# Substitutions in an antibody against the copper chaperone CopZ

The target is the copper chaperone CopZ from an unclassified Massilia.

Target sequence: MIHHSLQLASVLDVAGVIKVMDALRAVPGVDAVEAVSGERVVEVRFDQNRTSPQELGTVLARSGYPQQATRHAGGSCCGGCGG

Starting antibody Fv, numbered sequentially along each chain: VH: QVQLVQSGAEVKKPGSSVKVSCRASGGFDSDDGISWVRQAPGQGLEWMGGILLSDGTAHYAQKFQGRVTITADASTSTAYMELSSLRSEDTAVYYCARVVSYNRPGSGKYAYLIDYWGQGTLVTVSS VL: AIRMTQSPSSVSASVGDRVTITCRASQSISNYLAWYQQKPGKAPKLLIYSASRLASGVPSRFSGSGSGTDFTLTISSLQPEDFATYYCQQNYDLPLTFGPGTKVDIK

Modelled complex:
């Protein structure tokens, strides 16, 4: 069992908590899901032999709850810096 | 954040009809619905019915079947409740409320959460 | 229709008191139960959903518990702004039904 935190692009309201928990709990291999309204973090415990963070992220995106875009190390400076 | 703004108070004679509007701002998703709940003076809350915005399907409590019509206009994010053949016991505050529908796991059925309420509309029926 | 009952119908309490309100459904509704707070002249406000989950901005002194047919709302330390009427409501099946309410008054 793996514990993983998913960072969503948007803050969850009550409806969002319900829909996110519903969607993830339906995925085979997911043992526990926790989310709190007013936050953008979803905690999930799952069997790594049955599912993955990538699959869980895809399920959330399909449900209208995409994850926050990741940033590269050194991020804000690299693309536009004078150098 | 969802805000529900209802039309103003009304005074009606017995036998007439009333139509209350409820405009939603701040975002309606296609999965959302609107319920109507009334509260007579000094009394509790009574669900009248609701409508799902996804397909325009309305559901009514049996007590109000035949007297209430609930509709929605998605282009203006507005729901309406019309109650006909008014009687003095229909004097109440009428609330609209946002409904979130979601699957009940393993059952093939839905649950319906009311999460935001309008300010209420007082309808007084007097002769 | 699923019948909802509440107990007590009213309670007189002091600021700082622990207040417990119970709600019973006429059949199992799993955890599909919400609690609402209503102050005079105001619309109800969602406090608890899914029997035990706090709605946004609700103080942690409010808690809900139960599943099946028996549910409890607890206010651990009553504050002046908590004097209101509290309703449970099942959202398991249509028609949606409310409990008759519990009025919490200052002693």
């Amino acid at each position: 069992m793996i514990h993983h935190s998913l960072q969503l692009a948007s803050v969850l309201d009550v409806a969002g908590v319900i829909k996110v928990m519903d969607a993830l709990r339906a995925v085979p291999g997911v043992d526990a899901v926790e989310a709190v309204s007013g936050e953008r973090v979803v905690e999930v415990r799952f069997d790594q032999n049955r599912t993955s963070p990538q699959e869980l992220g895809t399920v959330l995106a399909r449900s209208g709850y995409p994850q926050q875009a990741t940033r590269h190390a050194g991020g804000s400076c690299c693309g536009g810096c004078g150098g | 954040q969802v805000q529900l703004v209802q039309s103003g108070a009304e005074v009606k004679k017995p036998g007439s009809s009333v139509k209350v509007s409820c405009r939603a701002s701040g975002g309606f998703d296609s999965d959302d619905g609107i319920s109507w709940v009334r509260q007579a003076p000094g009394q509790g809350l009574e669900w009248m019915g609701g409508i799902l915005l996804s397909d325009g399907t309305a559901h009514y409590a049996q007590k109000f079947q035949g007297r209430v019509t609930i509709t929605a206009d998605a282009s203006t994010s507005t729901a309406y409740m019309e109650l006909s053949s008014l009687r003095s016991e229909d004097t109440a505050v009428y609330y609209c409320a946002r409904v979130v529908s979601y699957n009940r796991p393993g059952s093939g059925k839905y649950a319906y959460l009311i999460d935001y309420w309008g300010q209420g509309t007082l309808v007084t029926v007097s002769s | 229709a699923i019948r909802m009952t509440q107990s007590p119908s009213s309670v007189s309490a002091s600021v700082g008191d622990r207040v417990t309100i119970t709600c019973r459904a006429s059949q199992s509704i799993s955890n599909y139960l919400a609690w609402y707070q209503q102050k005079p002249g105001k619309a109800p406000k969602l406090l608890i959903y899914s029997a035990s989950r706090l709605a946004s901005g609700v103080p942690s002194r409010f808690s809900g518990s139960g599943s099946g047919t028996d549910f409890t709302l607890t206010i651990s330390s009553l504050q002046p702004e908590d004097f209101a009427t509290y309703y449970c409501q099942q959202n398991y099946d249509l028609p949606l039904t409310f409990g008759p309410g519990t009025k919490v008054d200052i002693k």

All structures and outcomes here are computed, and none has been measured.

## Heavy N103L and light Y49E

Heavy N103 grazes target D22, while light Y49, a framework residue, packs against target V14 and I18. Is this variant predicted to bind worse than the starting design?

Yes, far worse, and no reliable pose emerges. A charged glutamate probably suits that hydrophobic patch poorly, though either substitution could be responsible.

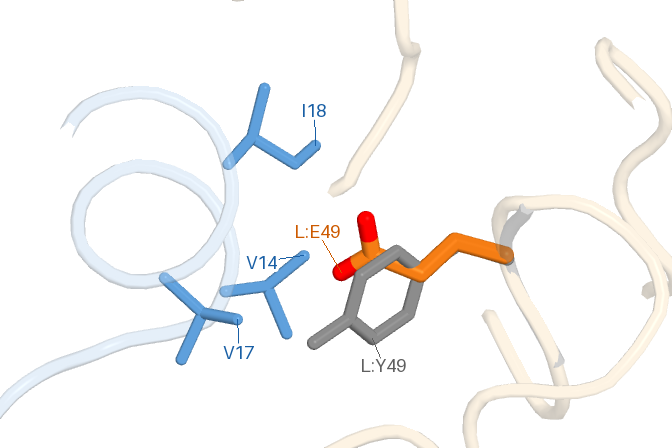
Light Y49E laid onto the earlier design's pose near V14, V17 and I18, with the old side chain gray, the new one orange and target residues blue. These views use one predicted model apiece and draw its polar contacts as dashes; the text goes by what most predictions agree on, which may be fewer bonds.

## Heavy L113V and light S56L

Heavy L113 in CDR-H3 rests on target I18, and light S56 in CDR-L2 hydrogen-bonds to target S37. What do these substitutions do to the predicted strength of the complex?

They strengthen it, and this becomes the working design. Heavy V113 still meets I18. Light L56 keeps the backbone bond to S37 and packs on target D13 and S37. Heavy V100 reaches I18 and heavy N103 bonds to target D22, although heavy R98 trades its D13 salt bridge for a position near the like-charged target K19. Added packing may explain the gain.

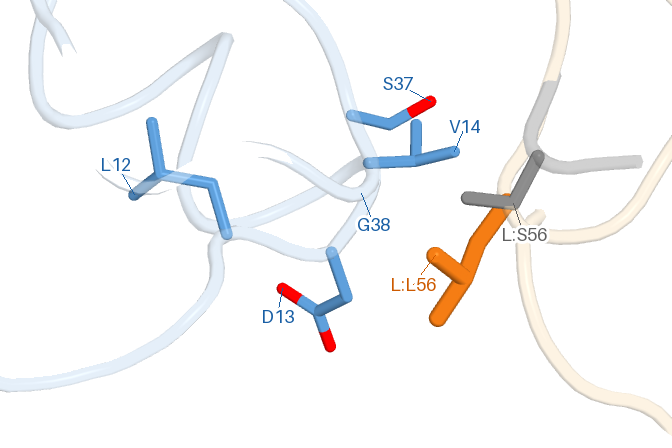
Light S56L beside target L12, D13, V14, S37 and G38.

## Heavy Y110N

Heavy Y110 in CDR-H3 has no steady contact with the target. Is asparagine a predicted upgrade for binding?

No, it's a downgrade. The new residue makes no steady contact either, but heavy N103 loses its hydrogen bond to target D22. The tyrosine may help shape the loop.

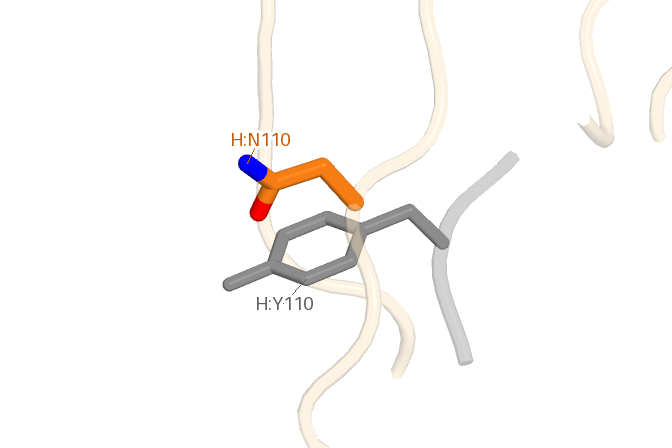
Heavy Y110N, with no target residue close enough to draw.

## Light L56D

Light L56 lies against target D13 and S37. Is the aspartate variant expected to bind worse than the working design?

Yes, worse. Aspartate keeps those contacts and adds a hydrogen bond to the backbone of target V14, but heavy D115 stops packing on V14. Placing a negative charge beside D13 may cost more than the bond returns.

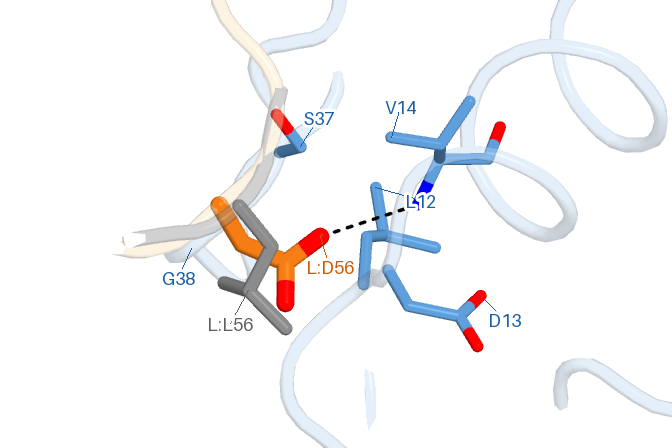
Light L56D among target L12, D13, V14, S37 and G38.

## Heavy L53D and light Y49F

Heavy L53 in CDR-H2 makes no lasting target contact, and light Y49 covers target V14 and I18. What happens to the modelled strength of the complex?

It rises, and both substitutions enter the working design. Heavy D53 makes no steady contact, while light F49 adds target V17 to its packing. Hydrogen bonds from heavy Y116 to target D13 and from the light L56 backbone to target S37 disappear. A ring without its hydroxyl plausibly suits this greasy patch, but the two effects cannot be separated.

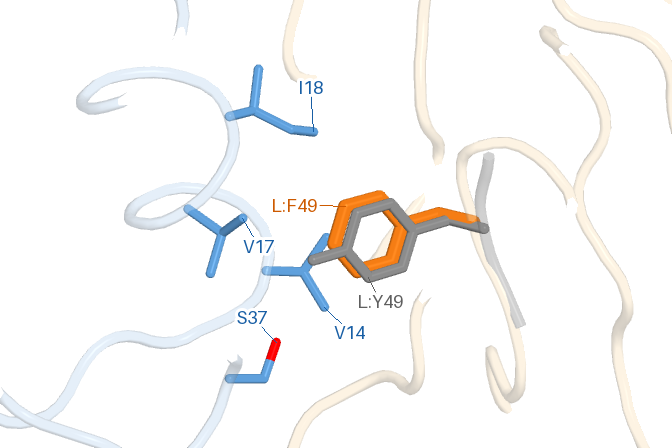
Light Y49F with target V14, V17, I18 and S37.

## Heavy D29I and light R53I

Heavy D29 in CDR-H1 forms a salt bridge with target K19. Light R53 in CDR-L2 packs on target M21, pairs with E34 and bonds to the A35 backbone, near the like-charged R25. Are two isoleucines a predicted upgrade?

No, they're a large downgrade, leaving the pose uncertain. Isoleucine cannot form either salt bridge, which probably matters.

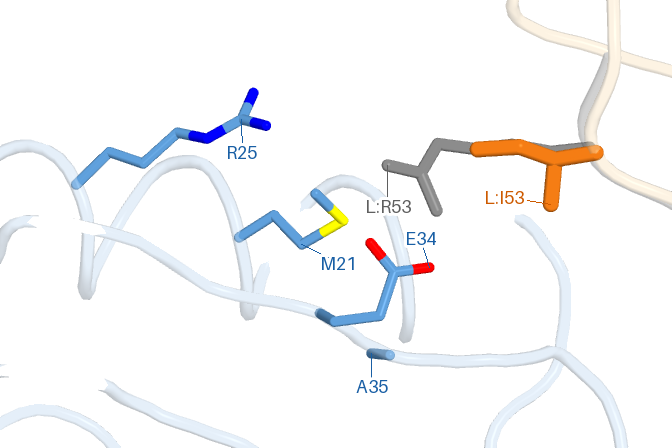
Light R53I laid onto the earlier design's pose near target M21, R25, E34 and A35.

## Heavy D32E and light L54R

Heavy D32 also pairs with target K19, and the backbone of light L54 bonds to target S37. Is this variant predicted to bind worse?

Yes. Heavy E32 keeps the salt bridge and heavy D31 gains one to K19, but light R54 only brushes S37. Heavy V100 leaves target I18, and heavy N103 loses its bond to target D22. Extra charge pairing apparently fails to offset a poorer fit.

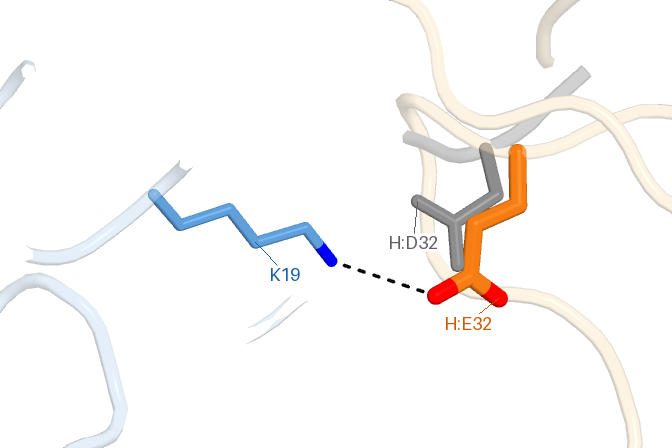
Heavy D32E beside target K19.

## Light F49V and light L56N

Light F49 spans target V14, V17 and I18, and light L56 rests on target D13 and S37. What do valine and asparagine do to predicted binding?

They weaken it greatly, and the antibody has no dependable placement. Both remove hydrophobic surface, so lost packing is a likely cause.

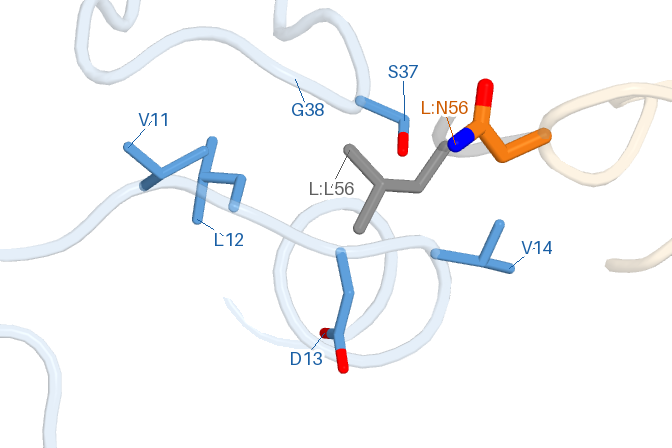
Light L56N with target V11, L12, D13, V14, S37 and G38.

## Heavy D29N and light L56S

Heavy D29 pairs with target K19, while light L56 packs on target D13 and S37. Is this variant an expected upgrade?

No, it's a steep downgrade. Neutral heavy N29 scarcely reaches K19, and light S56 only skims the target's loops. Bonds from heavy N103 to target D22 and light L54 to S37 also vanish. Losing charge pairing and packing together probably loosens the interface.

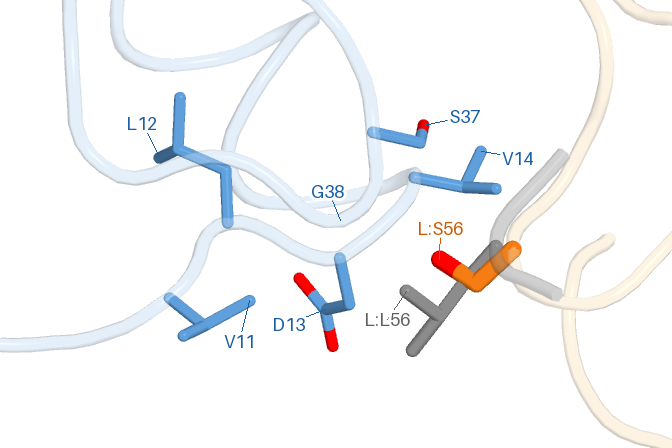
Light L56S near target V11, L12, D13, V14, S37 and G38.

## Light A55Y

Light A55 in CDR-L2 lightly touches target V14 and S37. Is the tyrosine variant modelled to bind worse?

Yes, far worse, with no convincing pose. There is probably too little room for a ring, so a faint contact need not mean free space.

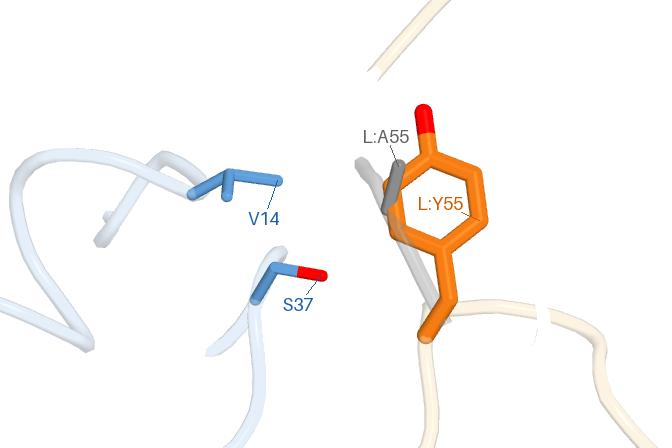
Light A55Y beside target V14 and S37.

## Light R53D

Light R53 engages target M21, E34 and A35. What does reversing its charge do to the predicted strength of the complex?

It weakens it. Aspartate holds no steady contact, presumably because it is too short and is repelled by E34. Arginine seems worth keeping despite nearby target R25.

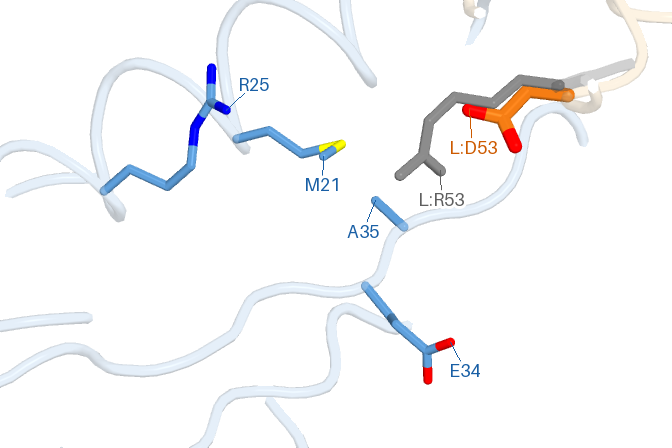
Light R53D with target M21, R25, E34 and A35.

## Light R53S and light A55L

Light R53 bridges to target E34, and light A55 grazes target V14 and S37. Is this pair a predicted upgrade?

No, it's a major downgrade, and the pose is unresolved. Serine gives up arginine's reach and charge, while leucine may crowd the alanine's place. Both readings agree with the single substitutions at these positions.

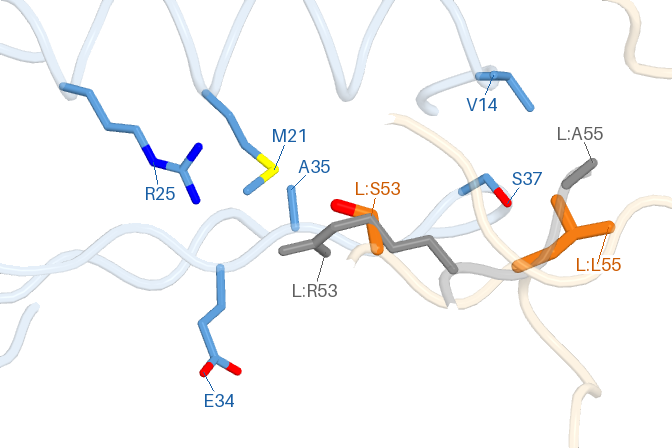
Light R53S and light A55L near target V14, M21, R25, E34, A35 and S37.

## Heavy Y102Q

Heavy Y102 in CDR-H3 packs on target I18 and D22. Is the glutamine variant predicted to bind worse?

No, it's far better, and it becomes the working design. Glutamine keeps I18 but leaves D22, and heavy N103 loses a hydrogen bond to D22. These contacts don't explain the gain. Perhaps a slimmer, flexible side chain lets the loop settle more easily.

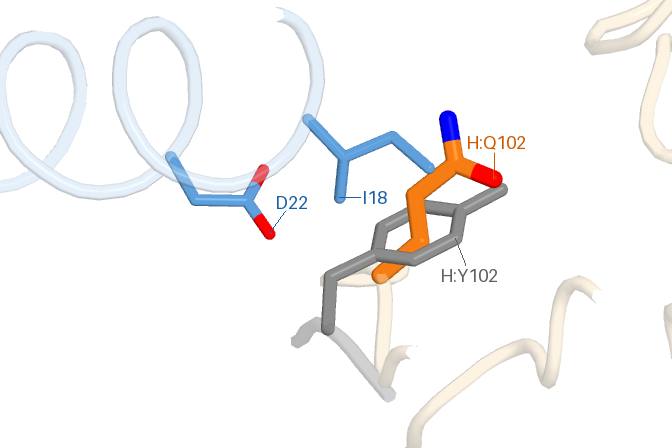
Heavy Y102Q beside target I18 and D22.

## Heavy Y116L and light F49I

Heavy Y116 just reaches target D13, and light F49 covers target V14, V17 and I18. What does replacing both rings do to modelled binding?

It weakens it. Heavy L116 has no steady contact, and light I49 misses V17. Heavy R98 moves away from target K19, but heavy D115 approaches the like-charged D13. Reduced packing and that repulsion may both contribute.

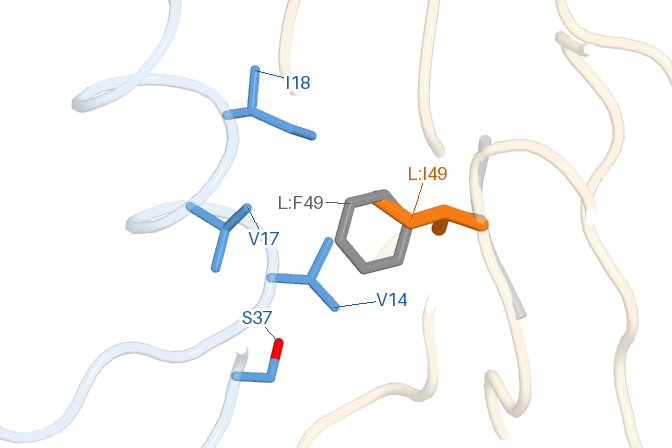
Light F49I with target V14, V17, I18 and S37.

## Heavy R98T and heavy V100I

In CDR-H3, heavy R98 sits near the like-charged target K19, and heavy V100 packs on target A15, I18 and K19. Is this variant a predicted upgrade?

No, it's a sideways move, and the working design stays. Heavy T98 makes no steady contact, while heavy I100 trades K19 for target V14. Relieved repulsion and shifted packing may cancel, or both may matter little.

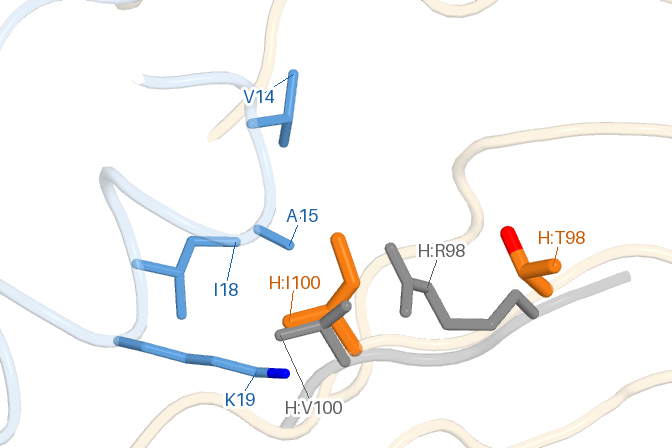
Heavy V100I and heavy R98T near target V14, A15, I18 and K19.

## Heavy V100L and light F49M

Heavy V100 meets target A15, I18 and K19, and light F49 meets target V14, V17 and I18. Is this variant expected to bind worse?

Yes, far worse. Light M49 touches the same residues, and heavy L100 shifts from K19 to V14. Heavy D32 loses its K19 salt bridge, and heavy R98 also leaves that lysine. The lost bridge may matter, and flexible methionine may fit less snugly than a ring.

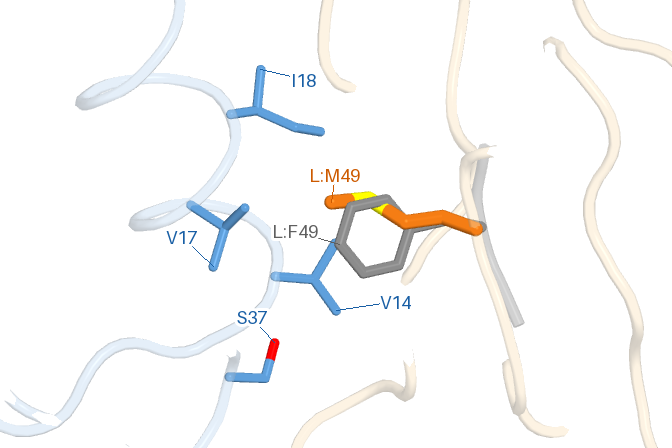
Light F49M with target V14, V17, I18 and S37.

## Light R53N and light L56S

Light R53 holds target M21, E34 and A35, and light L56 lies on target D13 and S37. What do these substitutions do to the computed strength of the complex?

They weaken it sharply. Light N53 merely brushes target V17 and A35. Light S56 hydrogen-bonds to S37, but light L54 loses its own bond there, and heavy R98 and V100 withdraw from target K19. Serine's bonds apparently cannot replace the lost salt bridge and packing.

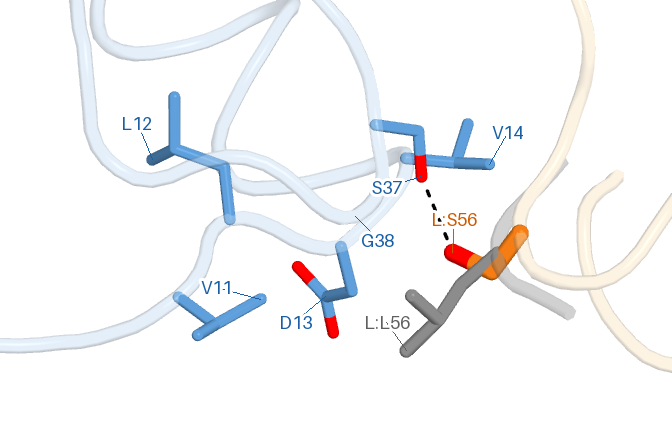
Light L56S among target V11, L12, D13, V14, S37 and G38.

## What this target wants from a binder

The best design overall carries heavy L53D, Y102Q and L113V with light Y49F and S56L. It is predicted to bind far better than the start, with a confidently modelled interface.

Final sequences: VH: QVQLVQSGAEVKKPGSSVKVSCRASGGFDSDDGISWVRQAPGQGLEWMGGILDSDGTAHYAQKFQGRVTITADASTSTAYMELSSLRSEDTAVYYCARVVSQNRPGSGKYAYVIDYWGQGTLVTVSS VL: AIRMTQSPSSVSASVGDRVTITCRASQSISNYLAWYQQKPGKAPKLLIFSASRLALGVPSRFSGSGSGTDFTLTISSLQPEDFATYYCQQNYDLPLTFGPGTKVDIK

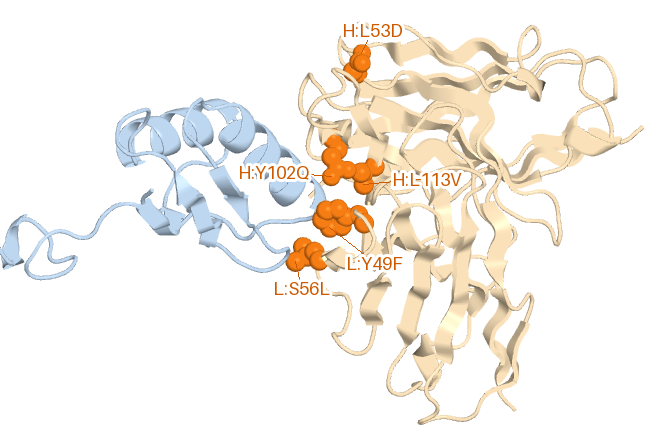
The whole final complex, with the target pale blue, the binder pale orange and side chains that differ from the start as orange spheres.

The predictions favor hydrophobic cover over the target's helical V14, A15, V17 and I18, supplied by light L46 and F49 with heavy V100 and V113. At light 49 they prefer phenylalanine, although every replacement there came with another substitution. At heavy 102, glutamine against I18 is strongly favored over tyrosine.

Around that patch, they favor aspartates at heavy 29 and 32 for target K19, and arginine at light 53 for target M21, E34 and A35. Heavy N103 meets target D22, the light L54 backbone bonds to target S37, and leucine at light 56 packs on target D13 and S37.

The predictions argue against bulk at light 55, negative charge at light 53 or 56, and asparagine in place of heavy Y110, even though that tyrosine makes no steady contact with the target.